# Fitting a minibinder to a DUF3024 domain

The site on this DUF3024 domain-containing protein from Desulfuromonadia poses a problem of mixed chemistry. It is built largely from loops, where nonpolar side chains lie beside charged groups and exposed backbone. A binder has to cover greasy surface while giving new partners to any polar groups it takes out of water.

Target sequence: MALPELVKRSVETKLQRYCEQKVPSDVPLRILYTLRGNSVTIIESRPHYCENDRWVEVPVAQFRFSPEQRLWSLYWADRNLRWHPYEGLDPDPKIETLLQEIDRDPTCIFWG

Starting binder, 86 residues: MAWTRSLRPPILDEAGRPVVRVALRSDEGEVVRLLFRGDPSRSAPEVFEEVMRLAEELAGDRTAAEIRAEAASQPGLEPNPDGRYQ

All structures here, and every shift toward or away from binding, are computed predictions that no measurement has confirmed. Each mutant changes the binder alone, and is made from and compared with the best design so far.

## The target's loops and neighbouring strand

The first mutant is E14K+R25E+A44L. Binder Glu14, in a loop, pairs backbones with target Asp26; strand residue Arg25 hydrogen-bonds to the backbone of target Thr107; and helical Ala44 rests on target Tyr49. By the model, the mutant is less likely to bind. It has no reliable docked position, so contacts cannot explain the loss.

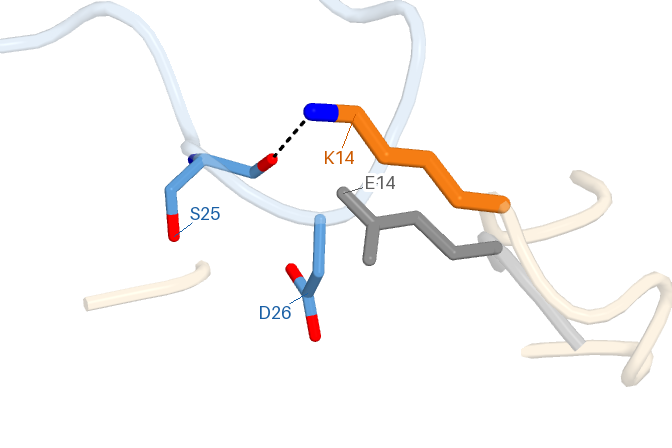
E14K beside target Ser25 and Asp26, with the old side chain gray, the new one orange and target residues blue. In every panel, a dashed line is a polar contact in that particular model; the discussion ignores those that don't recur across predictions.

In R8D+P9L+A23N, binder Arg8 starts out salt-bridged to target Glu44, Pro9 touches target Arg46 and Tyr49, and Ala23 lies against target Cys108 and Gly112. Predicted binding becomes far less likely, with no convincing complex. Repulsion between the new aspartate and target Glu44 is one plausible cause.

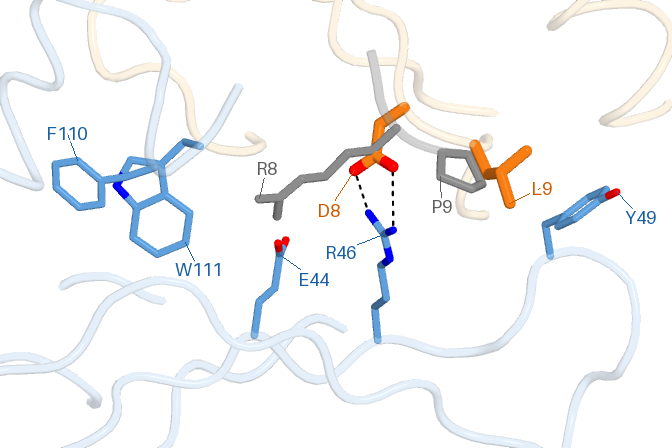
P9L and R8D with target Glu44, Arg46, Tyr49, Phe110 and Trp111.

Next comes S6R+I11L+E70L. Binder Ser6, in the first strand, grazes target Cys108 and Gly112. Ile11, in the second, meets target Val27, Pro28, Leu29, Arg46 and Pro47, while the binder's helical Glu70 makes no lasting contact. The model finds this mutant far more likely to bind, and all three changes are kept.

Arg6 now lies along target Cys108 and Ile109, Leu11 sits against target Val27, Leu29 and Arg46, and binder Arg33 gains a hydrogen bond to the backbone of target Gly112. Arginine's long hydrocarbon stem may cover surface that serine cannot reach, and leucine's shape may fit better, but neither effect is isolated.

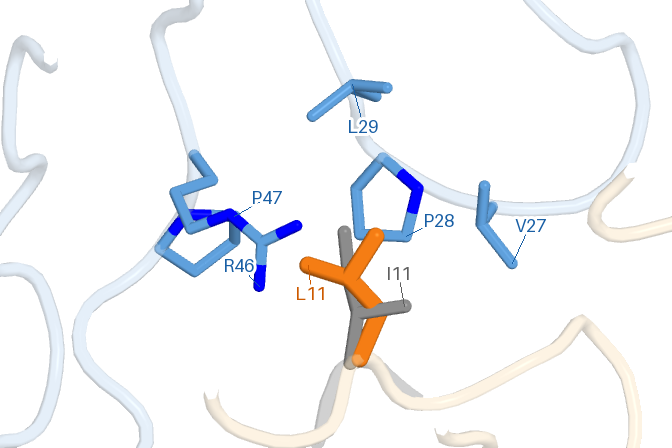
I11L among target Val27, Pro28, Leu29, Arg46 and Pro47.

## Around target Val27 and Leu29

R25I+Y85L replaces binder Arg25, now touching target Pro106 and Thr107, and loop residue Tyr85, which covers target Pro24, Val27 and Leu29 and hydrogen-bonds to target Arg46. Binding is far less likely in the model, which settles on no dependable arrangement. Both replacements lack side-chain hydrogen-bonding groups, which may account for it.

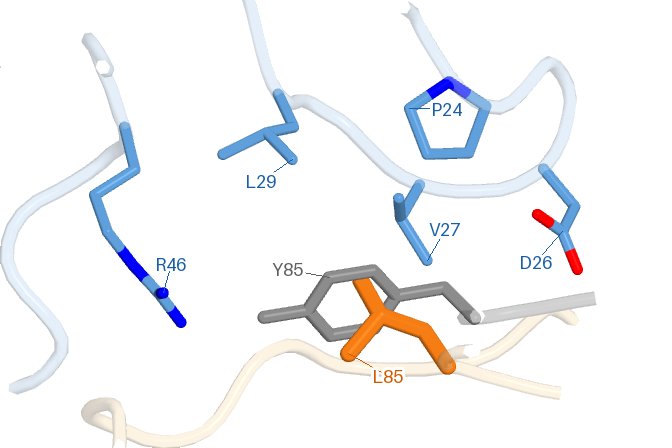
Y85L with target Pro24, Asp26, Val27, Leu29 and Arg46.

L11Q+Y85M alters two binder residues that share target Val27, Leu29 and Arg46. This mutant is predicted to be far less likely to bind, and its placement is uncertain. Glutamine brings a polar amide to a greasy patch, and methionine lacks tyrosine's ring and hydroxyl; either could be costly.

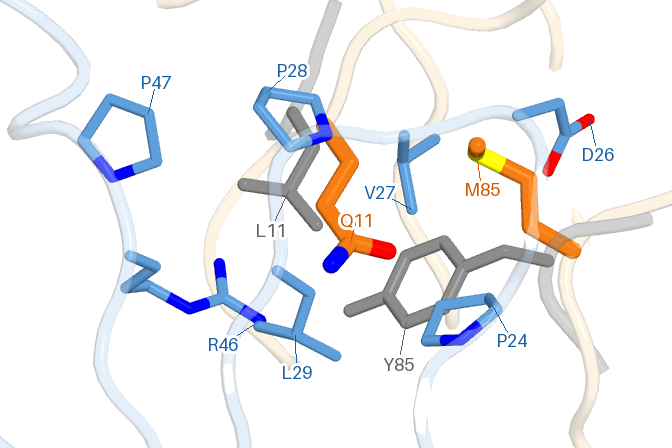
Y85M and L11Q laid onto the earlier design's pose, near target Pro24, Val27, Leu29 and Arg46.

L11Q+E14R pairs the same change on that patch with one at binder Glu14, the partner of target Asp26. The computed chance of binding falls sharply, and no clear complex emerges. Gln11, shared with the previous mutant, is the natural suspect, though it is not tested alone.

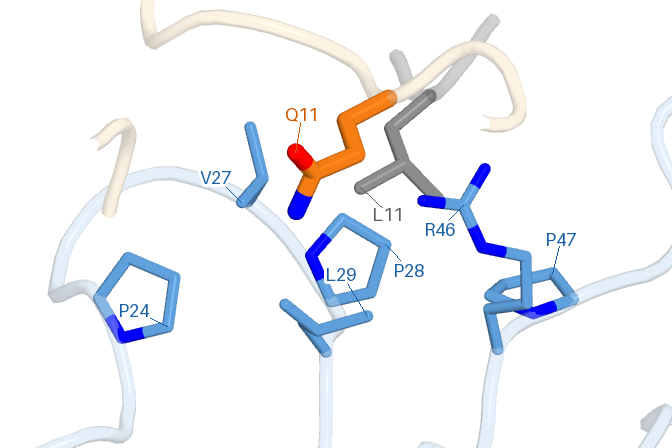
L11Q laid onto the earlier design's pose, near target Val27, Leu29 and Arg46.

In L12Y+D13N+R21G, binder strand residues Leu12 and Asp13 only brush target Asp26 and Val27, whereas Arg21 leans on target Trp111 and hydrogen-bonds to its backbone. By the model, binding is far less likely. No trustworthy structure shows why, but glycine removes a contacting side chain and may also loosen its strand.

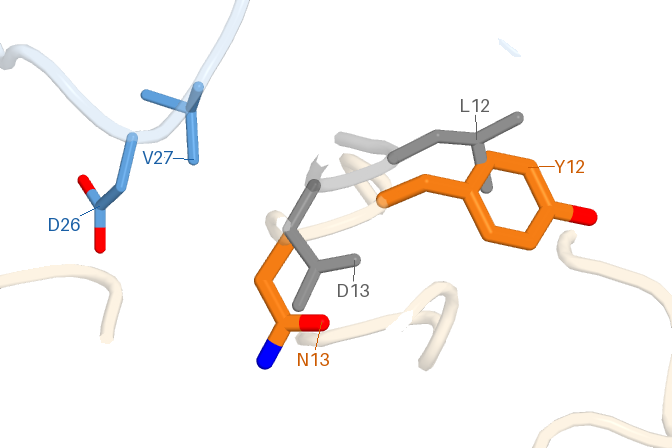
L12Y and D13N beside target Asp26 and Val27.

## Target Asp26 and the adjoining patch

E14K+A64V reverses the charge of binder Glu14, which lies against target Asp26, and enlarges Ala64, a helix residue with no persistent contact. The result is more likely to bind, by the model, and both changes carry forward.

Lys14 retains the contacts with target Asp26 and adds a hydrogen bond to the backbone of target Ser25. Target Asp26 also gains a salt bridge from binder Arg37 and a backbone pairing with binder Gln86, although binder Asp13 now brings a like charge close. Lysine plausibly suits this acidic spot, which suggests that the first mutant suffered from its other changes or its different background.

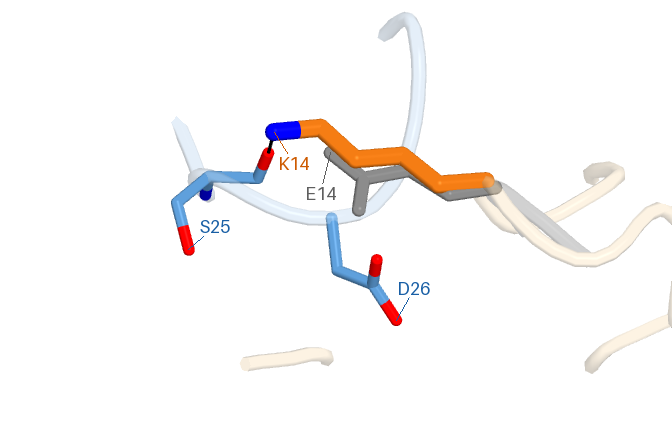
E14K next to target Ser25 and Asp26.

L11F+K14S+F48L changes binder Leu11 on the target's Val27 patch, Lys14 at target Ser25 and Asp26, and helical Phe48 on target Tyr49. The model rates binding far less likely and cannot place the binder securely. Phenylalanine may crowd the patch, while leucine gives up a ring beside the tyrosine.

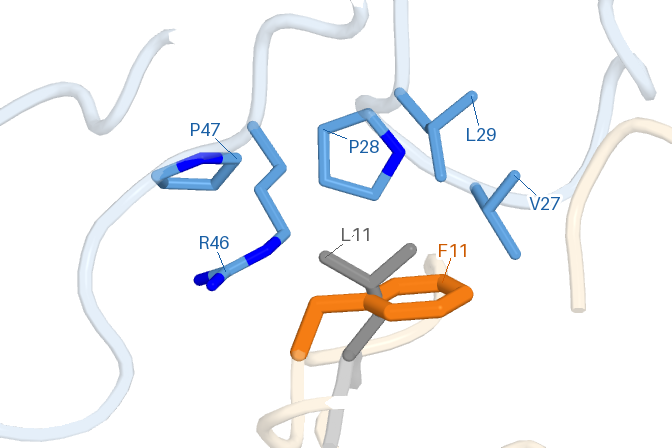
L11F among target Val27, Pro28, Leu29, Arg46 and Pro47.

R8H+L11E replaces Leu11 on the same patch along with binder Arg8, which bridges to target Glu44 and hydrogen-bonds to the backbone of target Phe110 and Trp111. Binding comes out far less likely in the prediction, with no well-defined complex. Histidine probably cannot match arginine's reach or charge, and burying glutamate among nonpolar groups is generally costly.

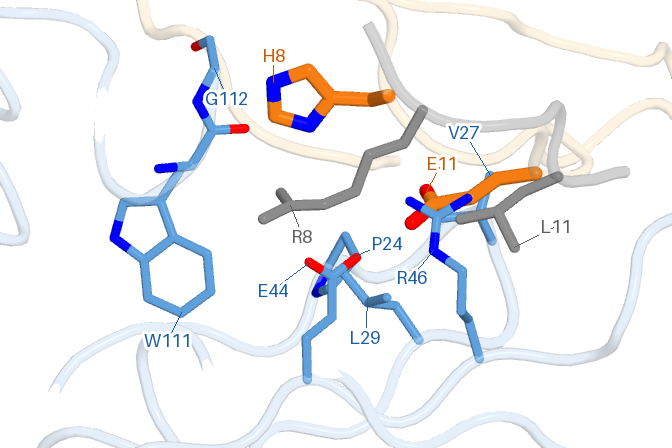
R8H and L11E laid onto the earlier design's pose, near target Val27, Leu29, Glu44, Arg46 and Trp111.

## Target Cys108, Tyr49 and the surrounding loops

In R6W+L11V, the outgoing Arg6 touches target Cys108 and Ile109, and binder Leu11 touches target Val27, Leu29 and Arg46. This mutant is far less likely to bind, according to the model. The new residues keep the same partners, so their contacts do not explain the drop. Elsewhere, binder Arg8 no longer nestles against target Glu44, and binder Gln86 loses its backbone pairing with target Asp26, hinting at a shifted fit.

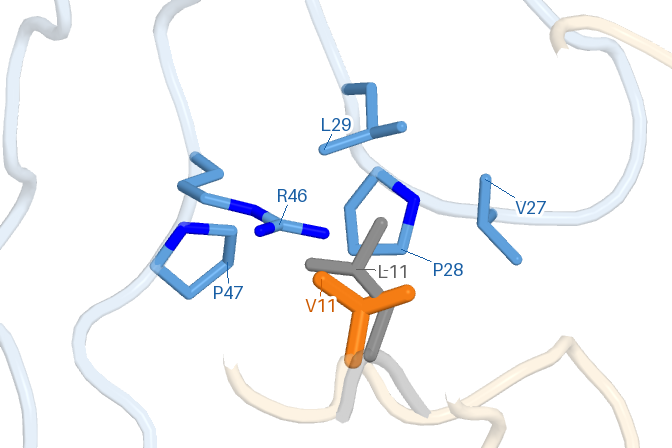
L11V with target Val27, Pro28, Leu29, Arg46 and Pro47.

M1R+R6S+P45D involves binder Met1, which has no regular partner, Arg6 on target Cys108 and Ile109, and helical Pro45 on target Tyr49 and Cys50. The modelled likelihood of binding drops steeply. Ser6 reaches only target Gly112, and Asp45 only target Tyr49, while binder Arg8 and Arg33 also lose contacts. Reduced nonpolar coverage is a reasonable explanation.

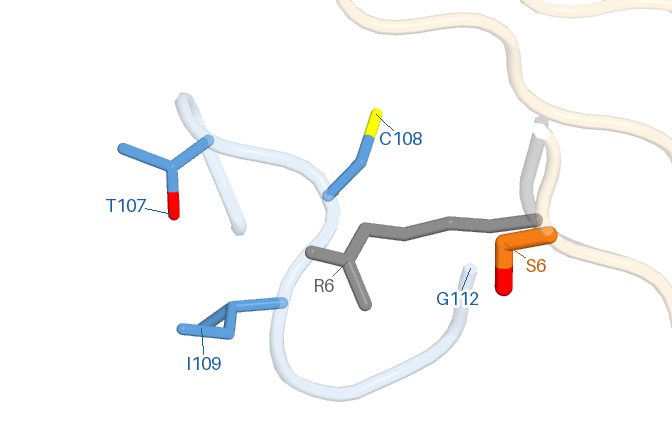
R6S beside target Thr107, Cys108, Ile109 and Gly112.

K14S+R68E shortens binder Lys14, at target Ser25 and Asp26, and reverses the charge of helical Arg68, which has no stable contact. The model finds it about as likely to bind, and it is not adopted. Ser14 keeps the backbone pairing and adds hydrogen bonds to target Asp26, perhaps offsetting that residue's lost links to binder Arg37 and Gln86.

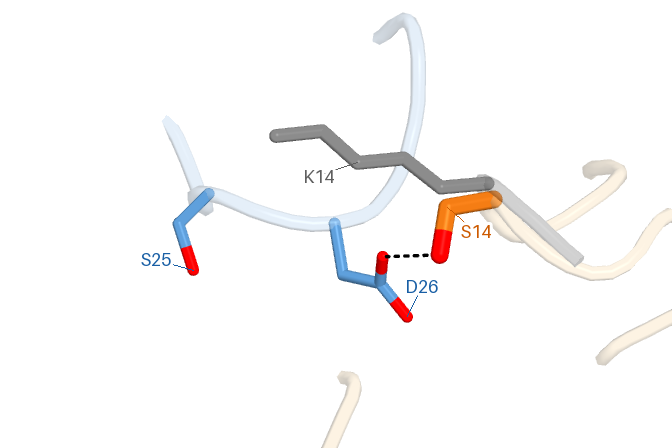
K14S beside target Ser25 and Asp26.

P9D+K14S+P45E combines that change near target Asp26 with replacing two binder prolines. Both touch target Tyr49, and the Pro9 backbone hydrogen-bonds to target Arg46. Predicted binding is far less likely, with no credible docking. Since K14S was tolerated before, the likelier cause is putting acids in place of rigid, nonpolar rings.

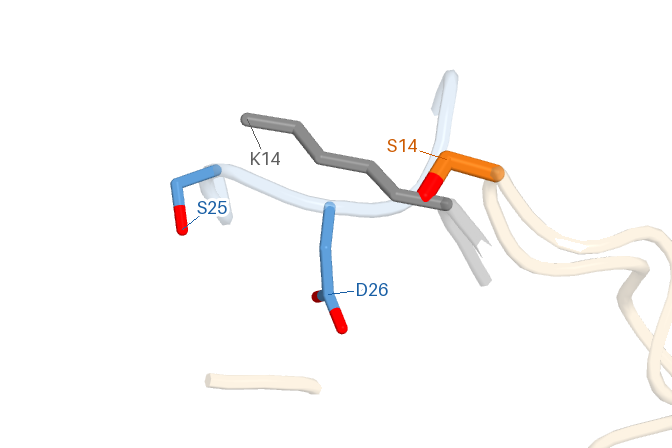
K14S with target Ser25 and Asp26.

R6I+Q86F changes binder Arg6, on target Cys108 and Ile109, and terminal Gln86, whose backbone bonds to target Ser25 and Asp26. By the model, binding becomes less likely. Ile6 touches only target Cys108, Phe86 rests on target Asp26 without those hydrogen bonds, and binder Leu11 slips off target Leu29. Added greasiness apparently does not repay these losses.

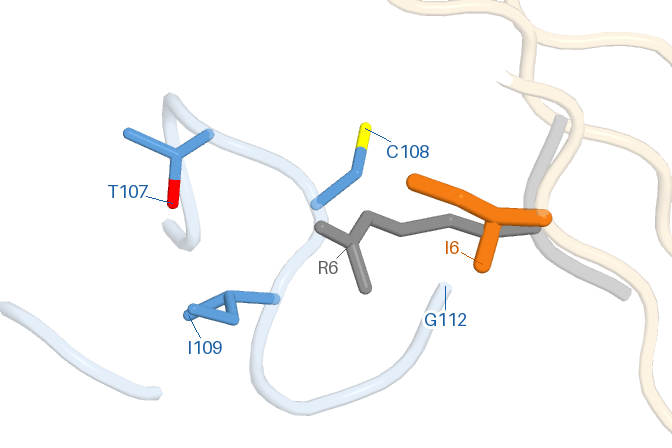
R6I near target Thr107, Cys108, Ile109 and Gly112.

R6K+A44L+P45W replaces the same arginine, plus binder Ala44 on target Tyr49 and binder Pro45 on target Tyr49 and Cys50. The model judges it less likely to bind. Lys6 bonds to the backbone of target Ile109 and touches target Gly112, but leaves target Cys108. The larger helix residues reach only target Tyr49, so their bulk seems to buy nothing.

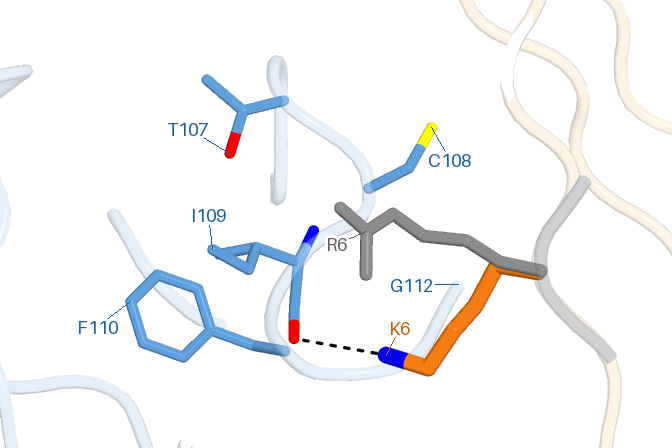
R6K with target Thr107, Cys108, Ile109, Phe110 and Gly112.

In L12R+P45E+R62P, binder Leu12 skims the target's Val27 loop, Pro45 covers target Tyr49 and Cys50, and binder loop residue Arg62 has no consistent partner. The mutant is far less likely to bind, the model predicts. Arg12 stays peripheral, Glu45 holds no lasting contact, and binder Arg6, Arg8 and Arg21 all lose interactions. An acid probably suits position 45 poorly, though the new proline could also disturb the fold.

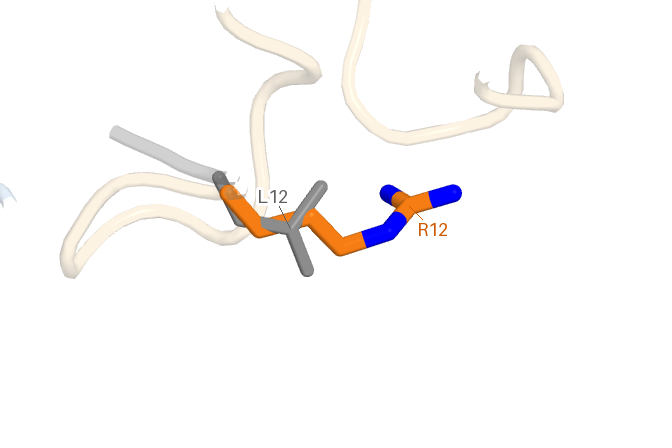
L12R, with no target residue close enough to be drawn.

## What this target asks of a binder

The best design overall carries S6R+I11L+E14K+A64V+E70L and is far more likely to bind than the start, by the model.

Its sequence: MAWTRRLRPPLLDKAGRPVVRVALRSDEGEVVRLLFRGDPSRSAPEVFEEVMRLAEELAGDRTVAEIRALAASQPGLEPNPDGRYQ

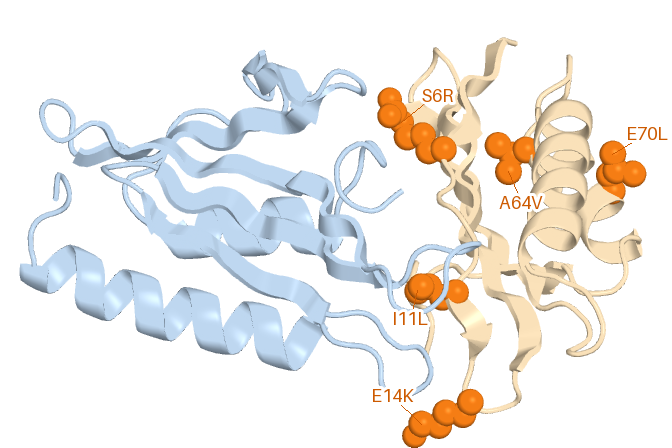
The whole final complex, with the target pale blue, the binder pale orange and side chains that differ from the start as orange spheres.

Because changes always came in groups, preferences at single positions are inferences. The predictions favor binder Leu11 and Tyr85 over target Val27, Leu29 and Arg46. Mutants with a polar, acidic, aromatic or smaller residue at 11 all fare much worse, as do those without the tyrosine. Around target Tyr49, the favored design keeps a nonpolar cluster of binder Pro9, Pro10, Ala44, Pro45 and Phe48.

The predictions also favor binder arginines, which offer both a hydrocarbon stem and a polar tip: Arg6 along target Cys108 and Ile109, Arg8 at target Glu44, and Arg21, Arg25 and Arg33 along the target's C-terminal loop. Binder position 14 can pair backbones with target Asp26 as either lysine or serine. What the predictions discourage is placing acids at binder positions 8, 9, 11 or 45, or trading hydrogen bonds for nonpolar bulk.